The target is a CYTH domain-containing protein from the Parcubacteria group.

Target sequence: MFEVEFRSRFSKEKYDALKAYLEQHAENLGEDNKDCYYYIFPDKLLKAVNNLSQKTAKLSLKFNRIGDGAVFPETEFYFPAEQFDNARRLLDGLNLPVKVMHGPQQRINYRYKDCELALKYSDAWGYHLEIEQMINSKDGQPMAEAHIHQVAMELGVQLMSEEELKEFTRQAESKA

Starting binder sequence: MSEVLSFRSKKTGRRYLAFPLDSPDVPEYDPDDPKIVIVDWLLRNPSVMTPEEARETAARLRD

This is the structural model for those sequences.
């Protein structure tokens, strides 16, 4: 499975308008408020996530880039939320030589026109939206990208270019 | 989604997507005046244009 994902950032005003629109026109998949720890490697991001809304926990490894576009390989491991502190102690015990960023995140998940949307806010990342579609093989990438672009046009959001996303990520990580 | 074409500029090697604008929820949608969207694969910035403009643009980008 591959994730095709694009991101858009905007003002609080647009965030509020999108939330209102999605509540009326999309399937609300639930709040997904999280306490997150980000272990920032040069070529990948390891996340330890305590999902306060769903009472679950996970470790997630996502590569920043793997080729020609928005496809990011991701591996996730879910475990009981009561084990989250133990998982963090294990990671801390490795003494990884990486920057660790900690921050709560507000997140509301929607299903809209065969995409999964995450409407988000945090101090580090600001107001933003992730639009994603899962595909079974890379052959489906052009169709998924075209579809996500049309969804973004419907929502009136501007997707970040690869260069804009890199700069946005750098700025967010420097605030940690 | 009808047909999605992916092509590459010979000059720069940059990849592009071209596809019909077929979602009625997009403000630029007009069933009486069909449009094509061209997207720079790496930049992901859509440009909406007529089919004639898209043909001309794709020809220039392929050169």
């Amino acid at each position: 499975m591959f994730e095709v994902e694009f991101r858009s950032r905007f003002s609080k005003e647009k965030y509020d308008a999108l939330k209102a629109y999605l509540e009326q026109h999309a399937e609300n998949l639930g709040e997904d408020n999280k306490d997150c720890y980000y272990y920032i490697f040069p070529d990948k991001l390891l996340k330890a996530v305590n999902n306060l809304s769903q009472k679950t926990a996970k470790l997630s490894l996502k590569f920043n880039r793997i080729g020609d576009g928005a496809v990011f390989p991701e591996t996730e491991f879910y475990f009981p939320a009561e084990q989250f502190d133990n998982a963090r102690r294990l990671l801390d015990g490795l003494n990884l030589p990486v920057k660790v960023m900690h921050g709560p995140q507000q997140r509301i998940n929607y299903r809209y026109k065969d995409c999964e949307l995450a409407l988000k806010y945090s101090d580090a990342w600001g107001y933003h939206l992730e639009i994603e579609q899962m595909i079974n093989s890379k052959d489906g990438q052009p169709m998924a990208e075209a579809h996500i672009h049309q969804v973004a046009m419907e929502l009136g959001v501007q997707l970040m270019s690869e260069e804009e996303l890199k700069e946005f990520t750098r700025q967010a990580e420097s605030k940690a | 989604m009808s047909e999605v074409l992916s092509f590459r500029s010979k000059k720069t090697g940059r990849r592009y997507l071209a596809f019909p604008l077929d979602s009625p929820d997009v403000p630029e949608y007009d069933p009486d005046d069909p449009k094509i969207v061209i997207v720079d694969w790496l930049l992901r910035n859509p440009s909406v244009m007529t089919p004639e403009e898209a043909r001309e643009t794709a020809a220039r980008l392929r050169d």

All structures and outcomes described here are computed, not measured by experiment.

## Variant 1: L17P

The first swap is L17P, and predicted affinity for the target worsens sharply. In the binder's second strand, L17 rests against target P142 and E145; with proline there, no reliable bound arrangement emerges. Proline lacks a backbone amide hydrogen and probably disrupts the strand. The starting design remains the current lead.

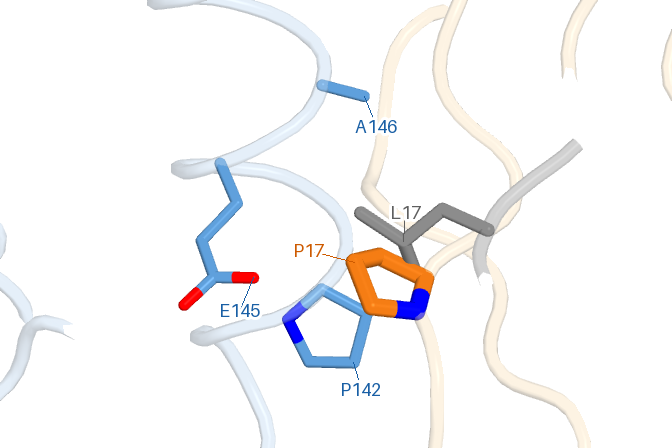
L17P laid onto the earlier design's pose, with the old side chain gray, the new one orange and target P142, E145 and A146 blue. Throughout, dashed lines are the polar contacts of just the one model drawn; the text follows the consensus of the predictions, so the two can differ.

## Variant 2: R44Q

As far as predicted binding goes, R44Q is beneficial. Arginine in the binder's fourth strand lies against target F6 and H149. Glutamine keeps both contacts, hydrogen-bonds to H149 and also meets target L159, M160 and S161, suggesting that a shorter, neutral amide fits this site better. Elsewhere, binder L17 reaches target A146, and binder W41 hydrogen-bonds to target E145. This variant becomes the current lead.

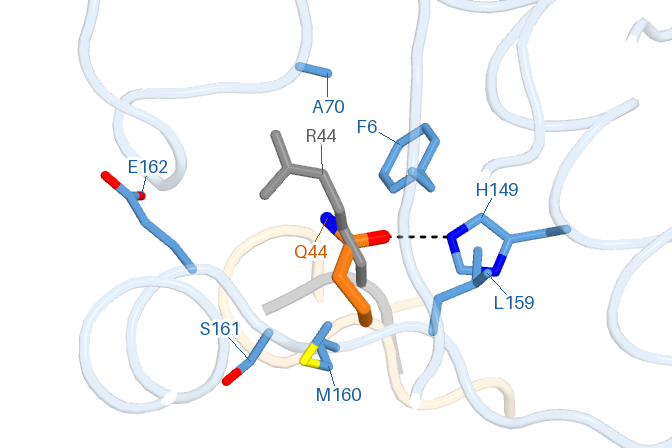
R44Q among target residues including F6, H149, L159, M160 and S161.

## Variant 3: L43T

With L43T, modelled binding improves greatly. The binder's loop leucine only grazes target S161, and threonine just brushes Q158, L159 and S161. Nearby, binder Q44 gains a backbone hydrogen bond to target Q158, while binder W41 trades its hydrogen bond to target E145 for contact with F6. Threonine may therefore act indirectly, by shaping the loop. The swap is carried forward with R44Q.

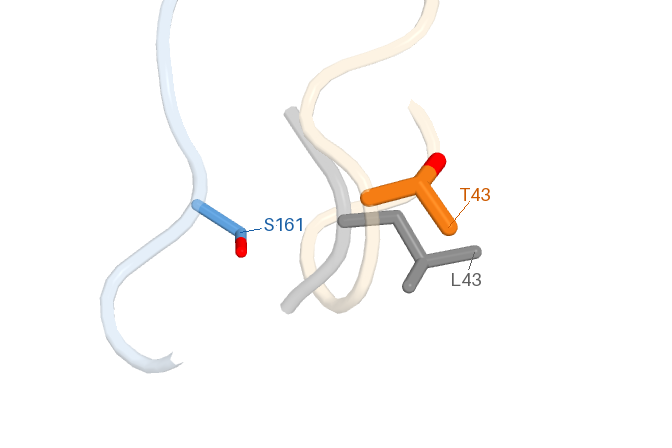
L43T beside target S161.

## Variant 4: L42H

The binder next receives L42H, and the predicted outcome is essentially no change. Leucine and histidine alike only skim target S161 from this loop position, so the added polarity seems to have little to act on. The swap is not kept.

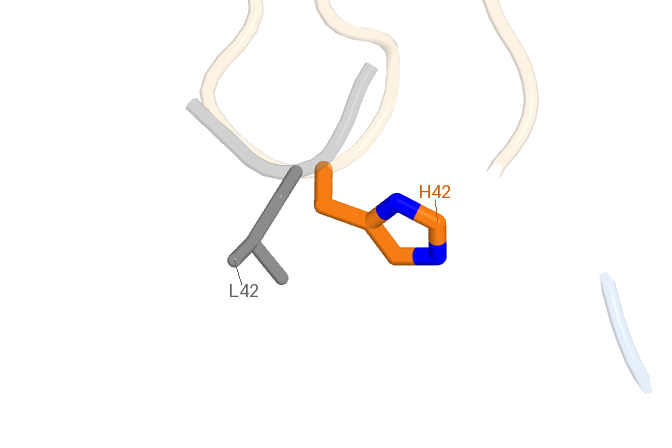
L42H, with no target residue close enough to be drawn.

## Variant 5: W41N

W41N leaves the modelled complex about as stable as the current lead's. The binder's loop tryptophan lies against target F6 and E145, whereas asparagine hardly reaches E145. Binder Q44 also loses its backbone hydrogen bond to target Q158 and its contact with S161. These losses do not explain the level result, though the large ring appears dispensable. The swap is set aside.

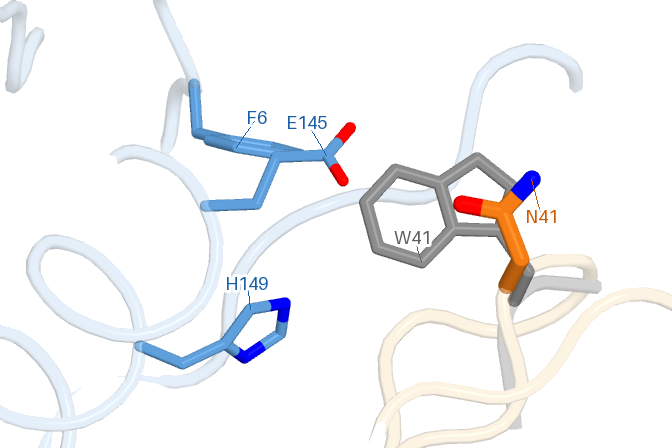
W41N with target F6, E145 and H149.

## Variant 6: T43Q

For T43Q, the prediction is impaired binding. Glutamine retains threonine's faint contacts with target L159 and S161 but not Q158, a difference too small to explain much. Since both leucine and glutamine fare worse than threonine, this binder loop may prefer a short, beta-branched side chain. The current lead keeps T43.

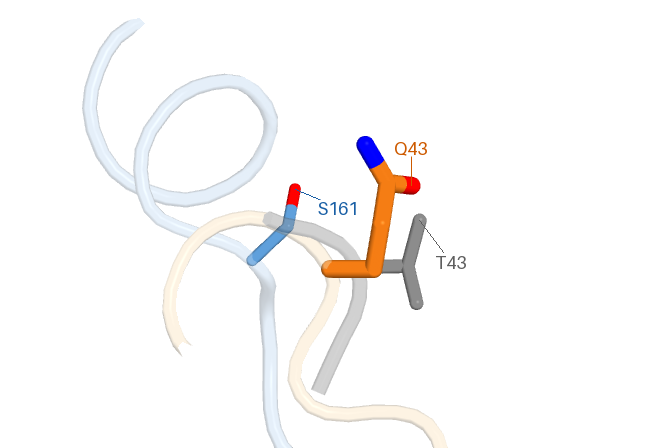
T43Q next to target S161.

## Variant 7: R15V

Next comes R15V, and expected affinity falls steeply. R15, in the binder's second strand, forms a salt bridge with target E145, and the valine variant cannot be placed on the target with confidence. Valine offers neither the reach nor the charge to pair with glutamate, which suggests that the bridge anchors the binder. Arginine stays.

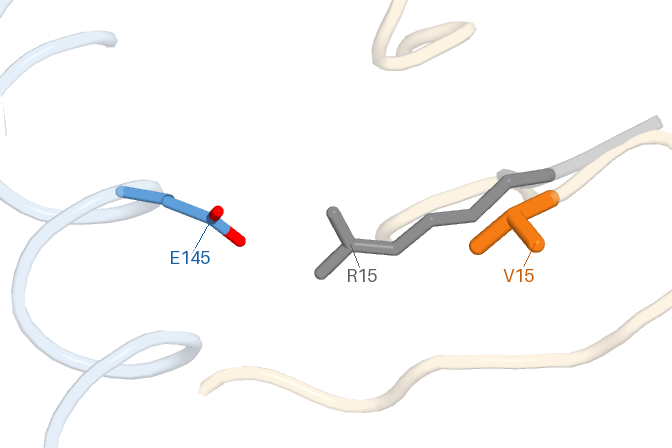
R15V laid onto the earlier design's pose, with target E145.

## Variant 8: W41M

In terms of computed binding, W41M is beneficial. Methionine keeps the binder loop against target E145 but gives up tryptophan's contact with F6. Binder M1 gains contact with target M143, while binder Q44 parts from target S161. A flexible, nonpolar chain may settle along the glutamate's methylene groups better than a bulky ring or a short asparagine does, although the contacts do not establish this. W41M joins R44Q/L43T in the current lead.

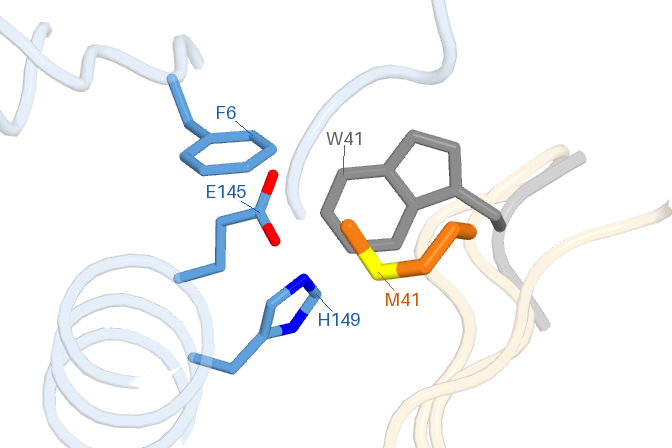
W41M with target F6, E145 and H149.

## Variant 9: L21F

In the case of L21F, predicted binding worsens. The binder's loop leucine lightly touches target Q150 and M153. Phenylalanine presses against M153, and binder P20 gains a backbone hydrogen bond to target Q150. However, binder D22 loses a hydrogen bond to Q150, and binder S23 and V26 lose their packing against Q150 and M153, respectively. The ring seems to gain its place at its neighbours' expense, and it is not retained.

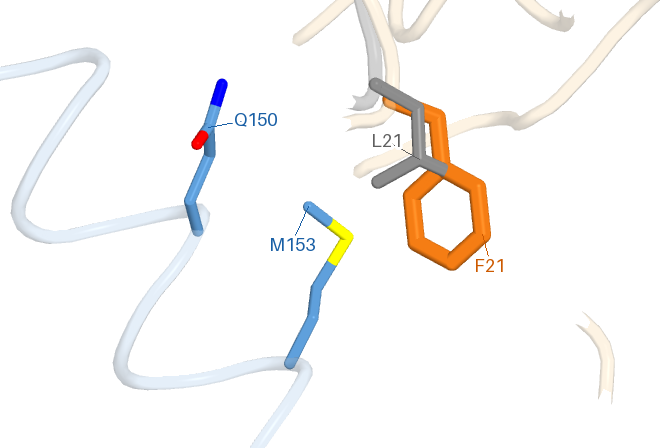
L21F near target Q150 and M153.

## Variant 10: V39Q

The swap V39Q brings a decline in modelled binding. Valine in the binder's third strand sits against target H149, and glutamine adds a hydrogen bond to that contact. Binder M41 reaches target F6, but binder P46 separates from target M153. The new bond may not repay the cost of desolvating an amide and removing a good strand former. The current lead keeps V39.

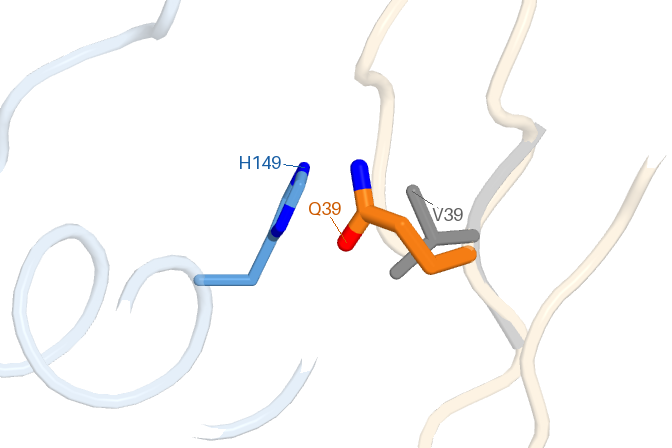
V39Q beside target H149.

## Variant 11: N45Y

N45Y leaves the predicted stability of the complex about unchanged. Asparagine in the binder's fourth strand hydrogen-bonds to target Q158, whereas tyrosine leans against the same residue. One kind of interaction plausibly offsets the other, and the swap is not adopted.

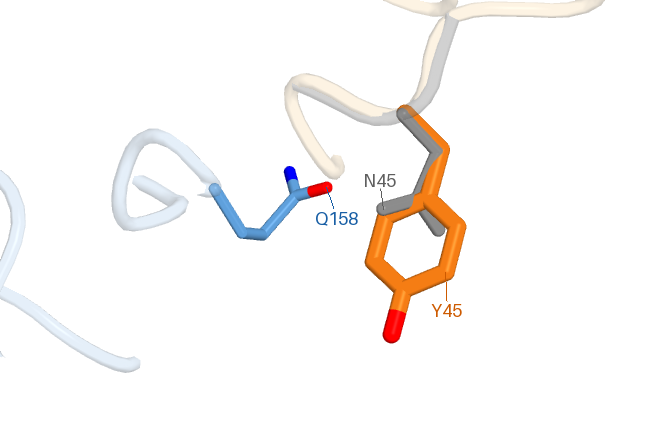
N45Y beside target Q158.

## Variant 12: F19Y

The computed result for F19Y is largely unaltered binding. From the binder's second strand, either ring covers target A146, H149 and Q150, although binder P46 loses contact with target M153 in the variant. The shared aromatic surface appears to matter more than the hydroxyl, which makes no new hydrogen bond to the target. F19 is retained.

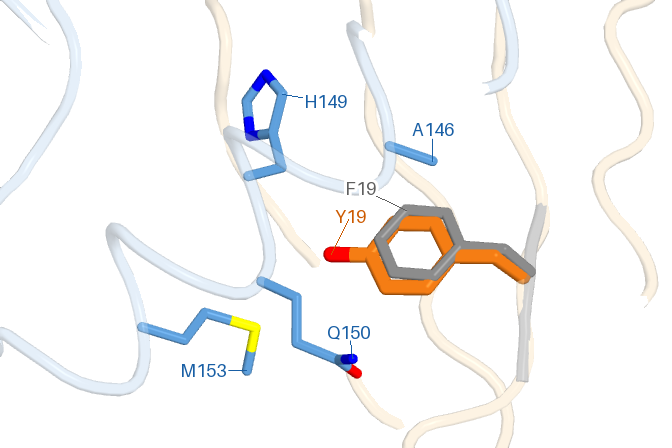
F19Y with target A146, H149, Q150 and M153.

## Variant 13: L42K

With L42K, predicted affinity is maintained. The binder's loop leucine scarcely meets target S161 and E162, while lysine forms a backbone-to-backbone hydrogen bond with E162, which makes no direct use of its charge. Binder M1 and M41 also gain contacts with target A146 and F6, respectively. Why these additions bring no benefit is unclear, and the current lead stands.

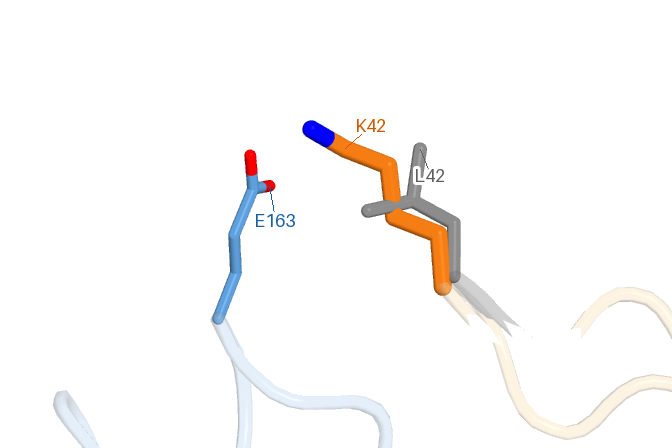
L42K shown with target E163.

## Variant 14: F19P

Where modelled binding is concerned, F19P is severely detrimental. Binder F19 spans target A146, H149 and Q150, and the proline variant yields no trustworthy complex. Unlike tyrosine, proline both removes the aromatic surface and constrains the strand's backbone, and either effect could be responsible. The swap is discarded.

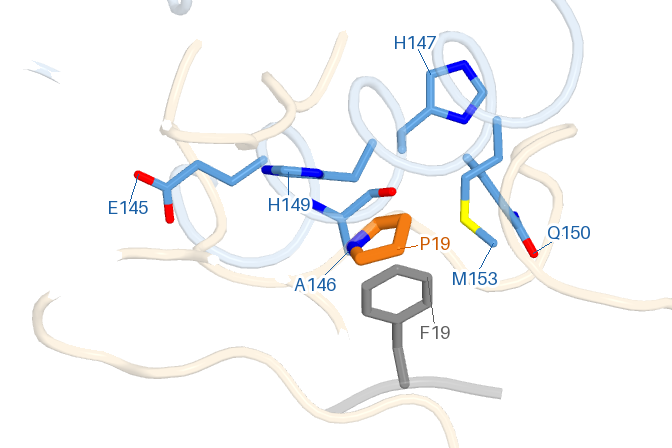
F19P laid onto the earlier design's pose, with target residues including A146, H149, Q150 and M153.

## Variant 15: S6V

When S6V is introduced, predicted binding holds. Both serine and valine in the binder's first strand contact target P142, but in the variant binder L17 no longer does. The larger side chain may simply redistribute packing around the proline ring. Serine stays in the current lead.

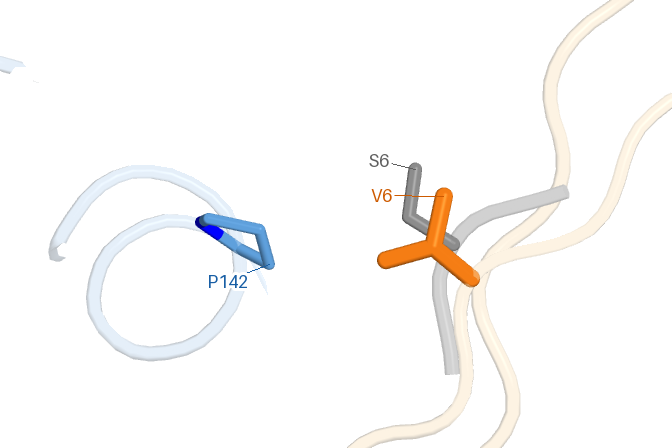
S6V next to target P142.

## Variant 16: P27V

The swap P27V produces no appreciable change in expected binding. The binder's loop proline only grazes target M153, and valine makes no persistent target contact. Binder M1 also slips away from target M143. Both contacts appear peripheral, and the swap is not carried forward.

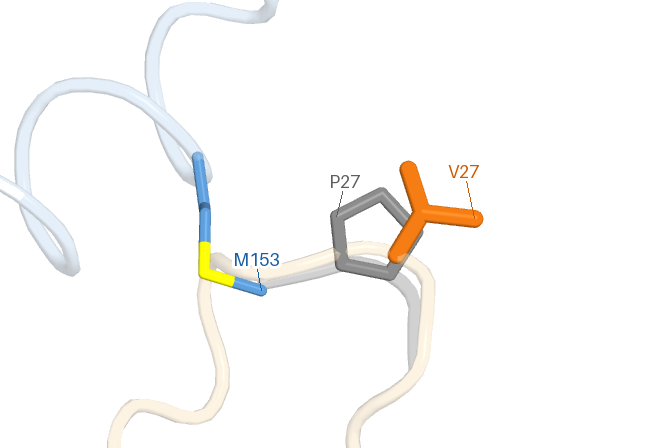
P27V shown with target M153.

## Variant 17: P20Y

P20Y leaves the computed complex roughly as stable as before. At this position in the binder's second strand, proline and tyrosine each just brush target Q150, so the added ring seems to go unused. Binder M1 gains contact with target A146, while binder F19 loses target H149. The current lead is unchanged.

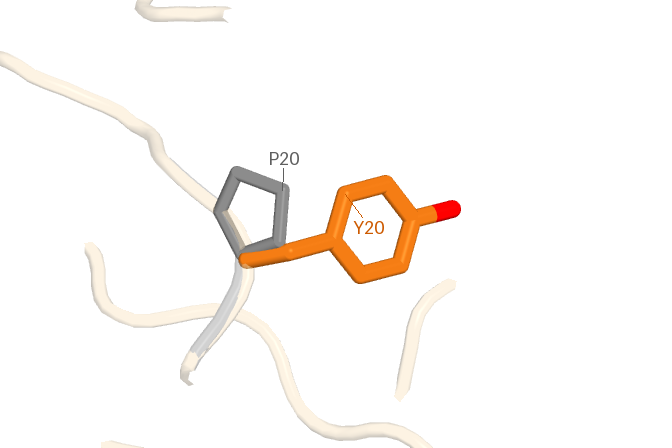
P20Y, with no target residue near enough to be shown.

## Variant 18: D22S

For D22S, the prediction is essentially unaltered binding. Serine preserves the hydrogen bonding from this binder loop to target Q150, including the backbone bond, although binder M1 loses contact with target M143. A small polar residue apparently suffices without a negative charge. The swap is not kept.

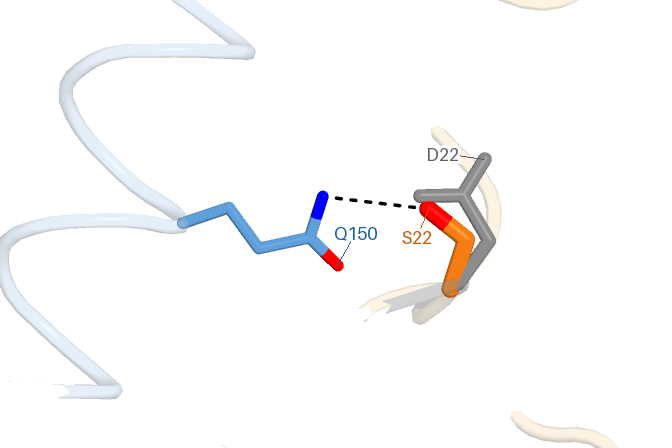
D22S beside target Q150.

## What the target asks of a binder

The best design overall is variant 8, which carries L43T/R44Q/W41M and is predicted to bind far better than the starting design, through a confidently modelled interface.

Final binder sequence: MSEVLSFRSKKTGRRYLAFPLDSPDVPEYDPDDPKIVIVDMLTQNPSVMTPEEARETAARLRD

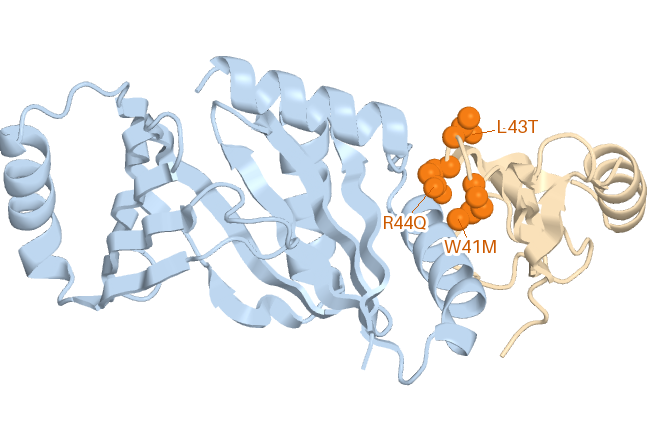
The whole final complex, with the target pale blue, the binder pale orange and the side chains that differ from the start as orange spheres.

The predictions favor a binder that covers the target helix from P142 to E154 with nonpolar side chains, here binder V4, L17, F19, V26, V37, V39 and P46, with either phenylalanine or tyrosine at position 19. Polar contacts complete this surface. Binder R15 supplies an apparently crucial positive charge opposite target E145, and aspartate or serine at binder position 22 hydrogen-bonds to target Q150. Binder S23 and D25 pair with target E154 and K113, respectively, though neither is varied here.

Near the target loop from Q158 to S161, the predictions favor threonine at binder position 43 and a neutral glutamine at 44, which also hydrogen-bonds to target H149. Methionine is preferred at binder position 41, against target E145. Binder positions 6, 20, 27, 42 and 45 tolerate the swaps tried without gaining from them. The predictions argue against proline at binder strand positions 17 and 19, loss of the arginine at 15, longer side chains at 43, and phenylalanine at 21 or glutamine at 39, where a new contact comes with losses elsewhere.